Client: Which surface of the target does this nanobody cover? The target is a YlxP-like protein from Gracilibacillus.

Target sequence: MVVYAEVELLLYEPYSLKDKRSILSRLKNQLHKQLNVAVSEIDFQDIWQRSRLAIVTVSSSKDISEKIIQQAIDLIDSFLEVERTITNVEVR

Starting nanobody: QVQLQESGGGLVQAGGSLRLSCTTSGFTFSDYDISWFRQAPGEEREFVGAIFRKSGRTDYADSVKGRFTISRDNAKNTFYLQMNSLKTEDTAVYYCAKPGRWYSTTRAEEYDYWGQGTQVTVSS

In silico complex, binder last:
């Protein structure tokens, strides 16, 4: 069962595009370290203050996959450098 | 326990302005995004815009961008929707809504708590 999320982020006061990428790299590394998810930035790559991440997981059940996505969202919410804004989650 | 109450609706001529209020209680005001939706007769609820809890930044549906502004007053536990340059197409019942714990989304079905709605009617 596949669960897919698109998560938009506002980044608080990055100093540069390089700083944005560093913040996102740390976030993606923590997601990969803690959870069975694939993550990619799919929009706003050239905008300092914005990002849209695609996050996906697969497991034997819808409930397990939804829990993994929820854990990914909770991890994102723990980052002080970002604010999670529009979030859309789909079962596929 | 959680309550949202809209007010400020009414009849207004096209080109006019109206300010809606959403008074909230039963939750910590600054911990949640708030969204505005609207519903015209025979239509599904349509996303209008949202204000995000940490930054206070806003996002809007394309149909209202540039005409509508969402704001908040933390001291009064109140969110506002300022509607300018109103069109007959803006006629609807307007709702404020609080998202579920994990989602802030353009899809109405993902919202846990809704106000009763306030009617806005724009005449030509």
């Amino acid at each position: 069962m596949v669960v897919y999320a698109e998560v938009e982020l506002l980044l608080y006061e990055p100093y540069s595009l390089k700083d944005k990428r560093s913040i996102l790299s740390r976030l993606k590394n923590q997601l990969h370290k803690q959870l069975n998810v694939a993550v990619s930035e799919i929009d706003f790559q050239d905008i300092w203050q914005r990002s849209r991440l695609a996050i996906v997981t697969v497991s034997s059940s819808k409930d397990i996959s939804e829990k993994i996505i929820q854990q990914a969202i909770d991890l994102i919410d723990s980052f002080l450098e970002v604010e999670r804004t529009i979030t859309n989650v789909e079962v596929r | 326990q959680v309550q949202l109450q809209e007010s400020g609706g009414g009849l207004v001529q096209a080109g006019g302005s109206l300010r809606l209020s959403c008074t909230t209680s039963g939750f910590t005001f600054s911990d949640y995004d708030i969204s505005w939706f609207r519903q015209a007769p025979g239509e599904e609820r349509e996303f209008v815009g949202a204000i995000f809890r940490k930054s206070g930044r806003t996002d809007y549906a394309d149909s209202v961008k540039g005409r509508f502004t969402i704001s908040r007053d933390n001291a009064k536990n109140t969110f506002y929707l300022q509607m300018n340059s109103l069109k007959t197409e803006d006629t609807a019942v307007y709702y404020c809504a609080k998202p579920g714990r994990w989602y802030s989304t353009t899809r109405a079905e993902e919202y846990d708590y809704w106000g009763q709605g306030t009617q806005v009617t724009v005449s030509s």

Consultant: Mainly the strand running from target E83 to N88, along with nearby L10 and Y12 and the helix residues Q70 and I73. The nanobody reaches them through CDR2 and CDR3. Numbering is sequential along each chain and follows no antibody scheme. All the structures and changes in binding here come from computation, not measurement.

Client: With the starting design as the baseline, what does W102H in the binder's CDR3 do?

Consultant: Predicted binding is essentially unchanged. Tryptophan lies against target Q70 and I73 and makes a backbone hydrogen bond to R84, whereas histidine only grazes R84. Binder Y103 picks up contact with target Q70, which may offset the loss.

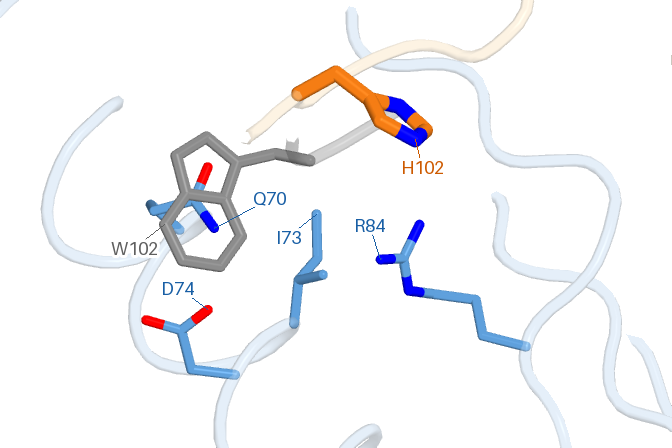
W102H, with the old side chain in gray, the new one in orange, and target Q70, I73, D74 and R84 in blue. Each close-up shows one of several predicted models, with close polar atoms joined by dashes; the discussion ignores those that don't recur across predictions.

Client: What about S104G, in the same loop?

Consultant: Predicted binding is sharply reduced. Serine pairs its backbone with that of target T87, and with glycine the nanobody cannot be placed reliably. Glycine has the same backbone bonding groups, so its flexibility may be what unsettles the loop.

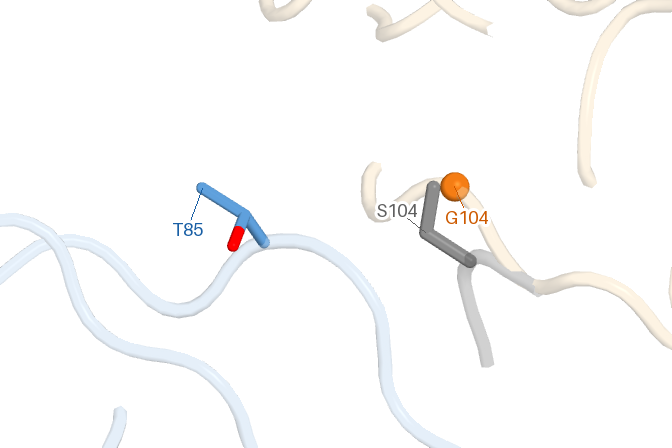
S104G beside target T85.

Client: And F52N, in CDR2?

Consultant: This greatly reduces predicted binding. The phenylalanine ring rests on target T85 and I86, and the variant has no dependable bound arrangement. Small, polar asparagine probably cannot cover that patch.

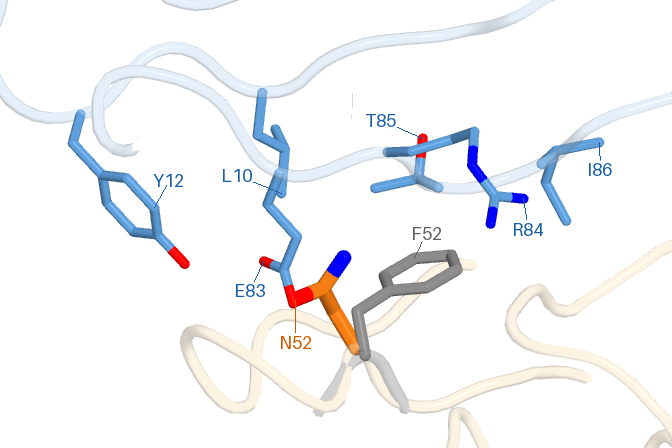
F52N laid onto the baseline's pose, near target T85 and I86.

Client: How does F52H compare with the baseline?

Consultant: Again predicted binding is greatly reduced, and the docking is uncertain. Histidine keeps a ring, but a smaller and more polar one. Together, the two substitutions suggest that target T85 and I86 favor a hydrophobic partner.

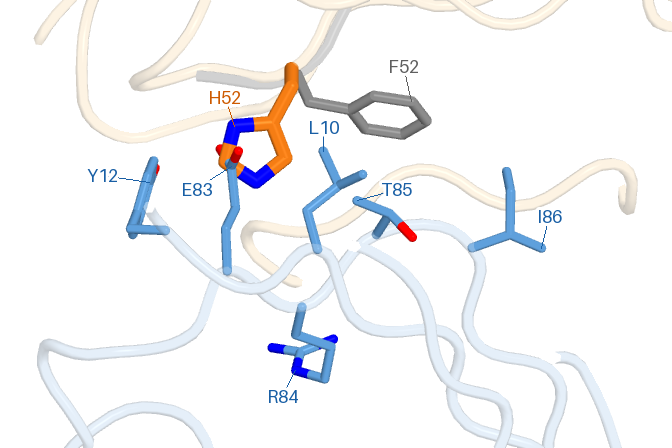
F52H laid onto the baseline's pose, near target T85 and I86.

Client: What happens with D33N, D59T and Y103R together?

Consultant: Predicted binding is reduced. Binder D33, in CDR1, sits near target E83, and D59, in CDR2, near target E8, while Y103 brushes target R84 and T87. Removing like charges looks reasonable, yet the variant has no clear placement, and I cannot assign the loss to one substitution.

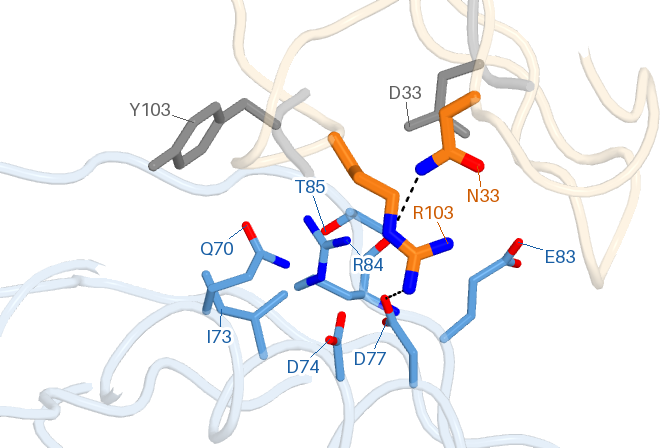
Y103R and D33N, with target residues including Q70, I73, E83 and R84.

Client: What does T105S do in CDR3?

Consultant: It improves predicted binding and becomes part of the baseline. Both threonine and serine hydrogen-bond to target N88, so that contact does not explain the gain. Perhaps losing the methyl group lets the loop sit more comfortably against the strand.

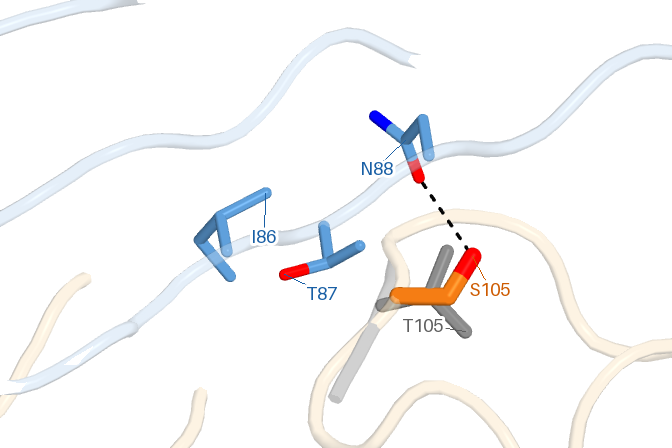
T105S beside target I86, T87 and N88.

Client: How about R57K, S104T and T106A?

Consultant: Predicted binding is strongly reduced. In the baseline, R57 leans on target L10, S104 pairs with target T87, and T106 bonds to target N88 through both backbone and side chain. No convincing complex emerges for the variant. Losing the hydroxyl of T106 is a plausible cause, but it is not isolated.

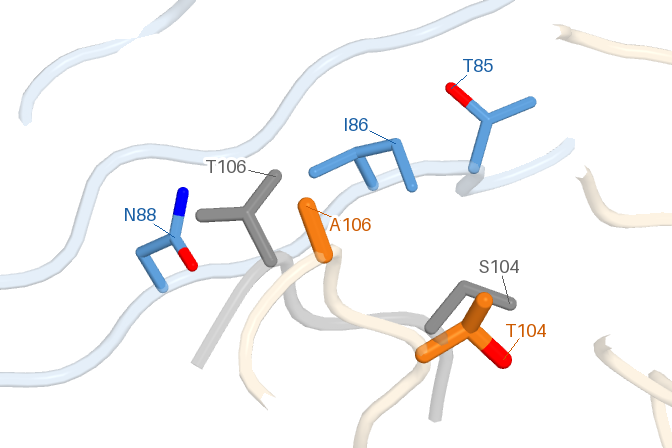
S104T and T106A, with target T85, I86 and N88.

Client: And T106L alone?

Consultant: Predicted binding is reduced, with the nanobody's position left in doubt. Leucine cannot reproduce threonine's side-chain hydrogen bond to target N88, and it is bulkier. Either difference could matter.

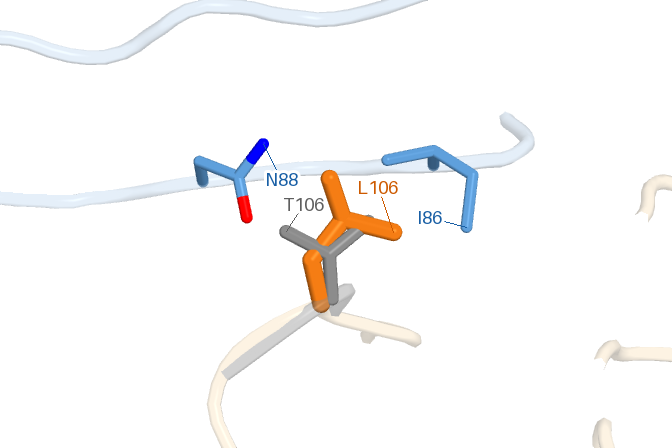
T106L beside target I86 and N88.

Client: What comes of R101K, S105T and E110D, all in CDR3?

Consultant: Together they reduce predicted binding. Lysine keeps arginine's salt bridge to target E66, and the shorter D110 loses a faint contact with target V89. Position 105 trades its hydrogen bond to target N88 for packing against I86. That reversal of an earlier gain is the likeliest cause, though the others may contribute.

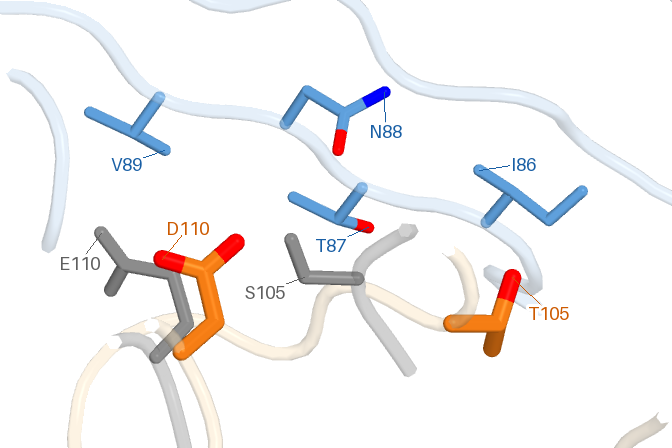
S105T and E110D, with target I86 through V89.

Client: What about K54M, R101H and S105L?

Consultant: Predicted binding is greatly reduced. Baseline K54 contacts target E83, R101 forms the salt bridge to target E66, and S105 bonds to target N88. The variant gives up positive charge and a hydroxyl at these sites and finds no reliable fit. Any of the three could be responsible.

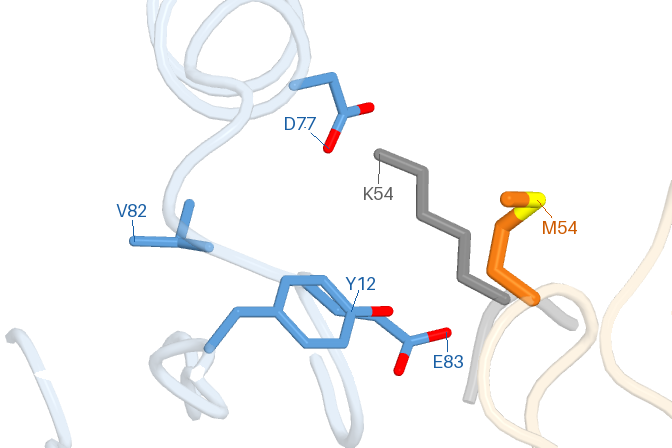
K54M laid onto the baseline's pose, with target Y12, D77, V82 and E83.

Client: And R53N, S55A and T106S?

Consultant: Here too predicted binding is heavily reduced. Binder R53 makes a salt bridge to target D77, S55 hydrogen-bonds to target E83, and T106 to target N88. The variant's contacts cannot be trusted, but asparagine lacks the charge and alanine the hydroxyl, so weaker pairing with those acidic residues is a reasonable guess.

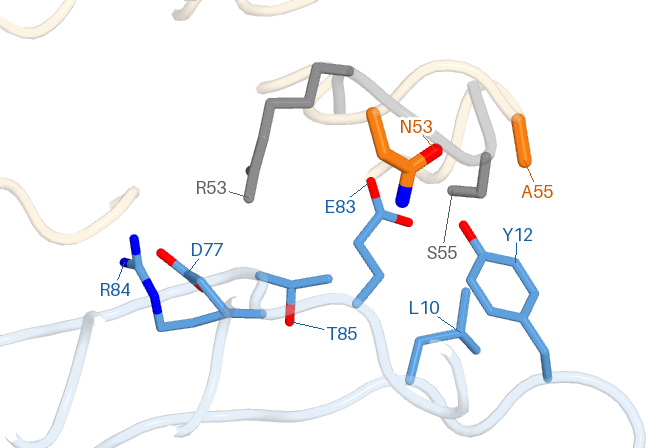
R53N and S55A laid onto the baseline's pose, near target D77, E83 and R84.

Client: What do R57Y, S104T and E110D give?

Consultant: Predicted binding is improved, and all three enter the baseline. Tyrosine keeps arginine's contact with target L10 and extends to T85, plausibly covering the strands better. T104 retains the backbone pairing with target T87, while D110 has no lasting contact.

Elsewhere, binder S105 and T106 settle against target N88 and I86 respectively, and binder R53 loses both its salt bridge to target D77 and its closeness to the like-charged R84. No substitution earns sole credit, but S104T and E110D both appear in earlier losing variants, so a poor combination need not condemn its members.

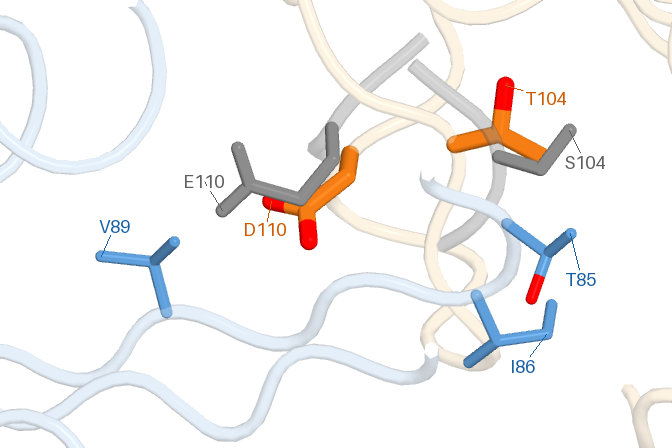
S104T and E110D, with target T85, I86 and V89.

Client: From there, what about Y57F, D59S and T104D?

Consultant: Predicted binding is severely reduced, and no trustworthy arrangement remains. The substitutions remove a hydroxyl from the ring over target L10 and T85, remove a like charge near target E8, and add a charge where the binder pairs with target T87. Aspartate generally suits strand pairing less than threonine does, making it a suspect, though an unproven one.

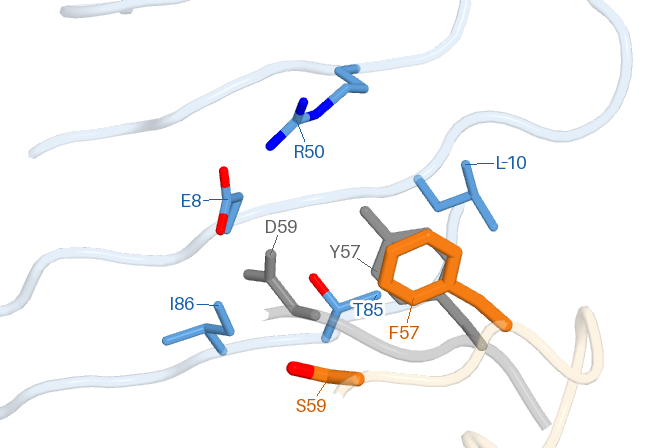
Y57F and D59S, with target E8, L10, R50, T85 and I86.

Client: And D59Y, S105G and R107W?

Consultant: Predicted binding is about the same, so the baseline stays. Tyrosine replaces the like-charge pairing with packing on target E8 and I86. Glycine swaps contact with target N88 for a backbone bond to T87, and tryptophan rests on N88 where arginine bonds to the backbone of target V89. Gains and losses may cancel.

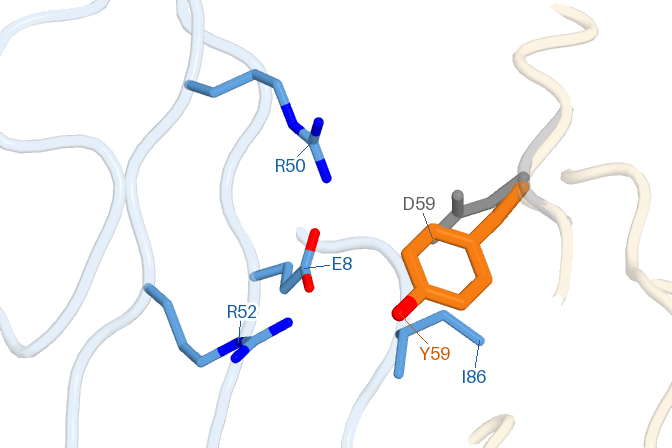
D59Y among target E8, R50, R52 and I86.

Client: What does S55H do in CDR2?

Consultant: It reduces predicted binding. Like serine, histidine hydrogen-bonds to target E83, and it adds a hydrogen bond and packing with target Y12. The contacts do not account for the loss, although the larger ring may be harder to accommodate.

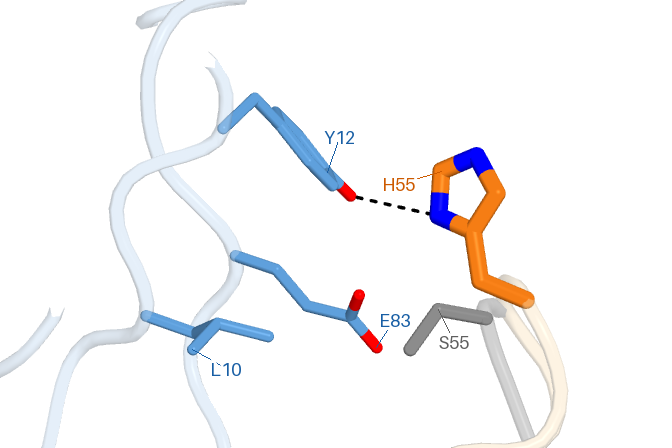
S55H beside target L10, Y12 and E83.

Client: How about R101G?

Consultant: Predicted binding is effectively unchanged, and the baseline keeps arginine. In this baseline R101 no longer holds a steady contact with the target, and glycine makes none either, which probably explains the tolerance.

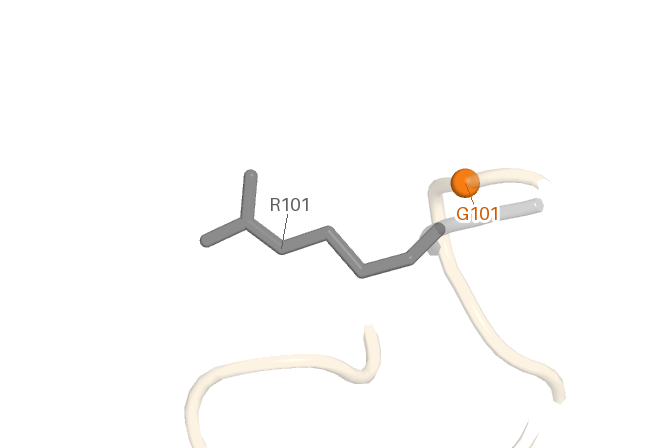
R101G, with no target residue close enough to be drawn.

Client: And S105Q?

Consultant: Predicted binding is sharply reduced. Serine sits against target N88, whereas glutamine bonds to the backbone of target T85 and T87 and lies against I86 and T87. CDR2 gains polar contacts too, but the binder's framework residue F47 loses target I86, and binder Y103 loses target T87. The longer side chain seems to shift the interface at a cost that the new bonds do not repay.

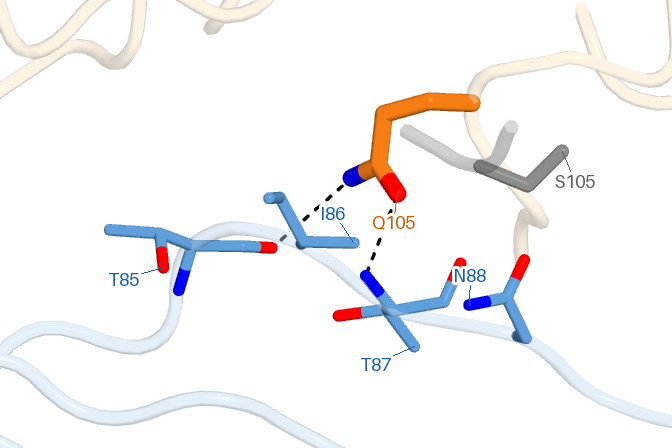
S105Q beside target T85 through N88.

Client: What happens with A50V, K54I and Y103L?

Consultant: There is a large reduction in predicted binding. Position 50 still only skims target I86, and isoleucine keeps lysine's contact with target E83. Leucine lies on target R84 instead of tyrosine's partners, T87 and V89. Despite new contacts from binder R101 and W102, F47 loses target I86 and Y57 loses target T85. Poorer coverage of the strand may be the cause, but no single substitution can be blamed.

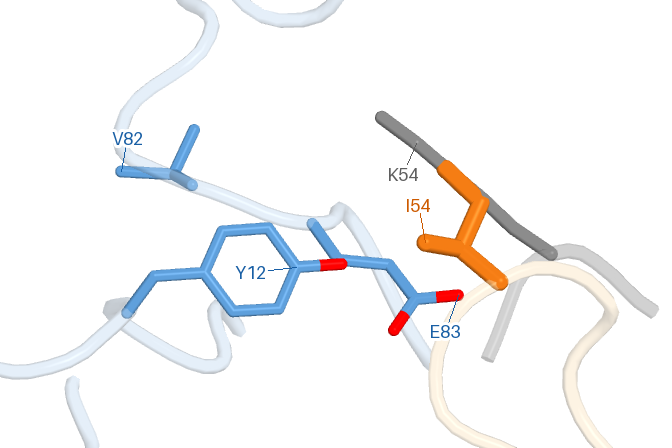
K54I beside target Y12, V82 and E83.

Client: What does W102S do?

Consultant: Predicted binding is improved, and this variant becomes the baseline. Tryptophan's packing against target Q70 and I73 gives way to a hydrogen bond with Q70 and a backbone bond with R84. Binder K54 also regains a backbone bond to target E83. Since histidine is tolerated here in the starting design, the large ring appears dispensable, and a small polar group may fit better beside the helix.

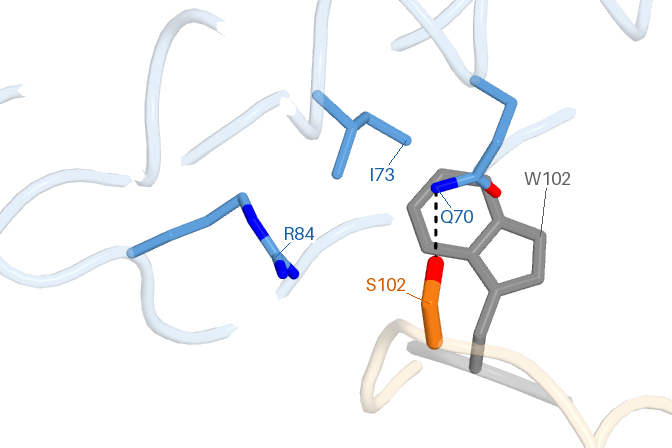
W102S beside target Q70, I73 and R84.

Client: Which design is best overall?

Consultant: The one carrying R57Y, W102S, S104T, T105S and E110D. Its predicted binding is greatly improved over the start, with moderate confidence in the modelled interface.

Final nanobody: QVQLQESGGGLVQAGGSLRLSCTTSGFTFSDYDISWFRQAPGEEREFVGAIFRKSGYTDYADSVKGRFTISRDNAKNTFYLQMNSLKTEDTAVYYCAKPGRSYTSTRAEDYDYWGQGTQVTVSS

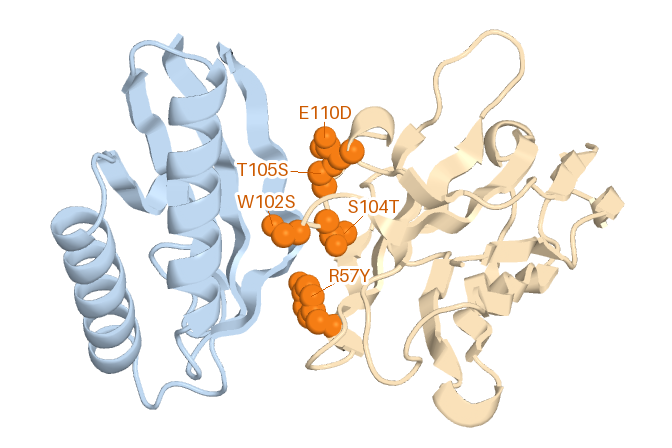
The whole final complex, with the target in pale blue, the binder in pale orange and side chains that differ from the start as orange spheres.

Client: So what does this target want from a binder?

Consultant: The predictions favor hydrogen bonds along the target strand from E83 to V89, with hydrophobic cover over its side chains. Binder F52 covers target T85 and I86, helped by F47 on I86, Y57 on L10 and T85, and Y103 on I73, T87 and V89. Of these aromatic residues, F52 has the most direct support.

Small hydroxyl-bearing residues are favored at the close contacts: binder S55 at target E83, S102 at Q70, T104 pairing its backbone with T87, and S105 and T106 at N88. Binder position 101 appears tolerant once it has no partner.

The predictions argue against polar replacements for binder F52, glycine at 104, and bulkier side chains at 55, 105 or 106. Extra contacts alone are a poor guide, since a larger residue can add hydrogen bonds and still reduce predicted binding.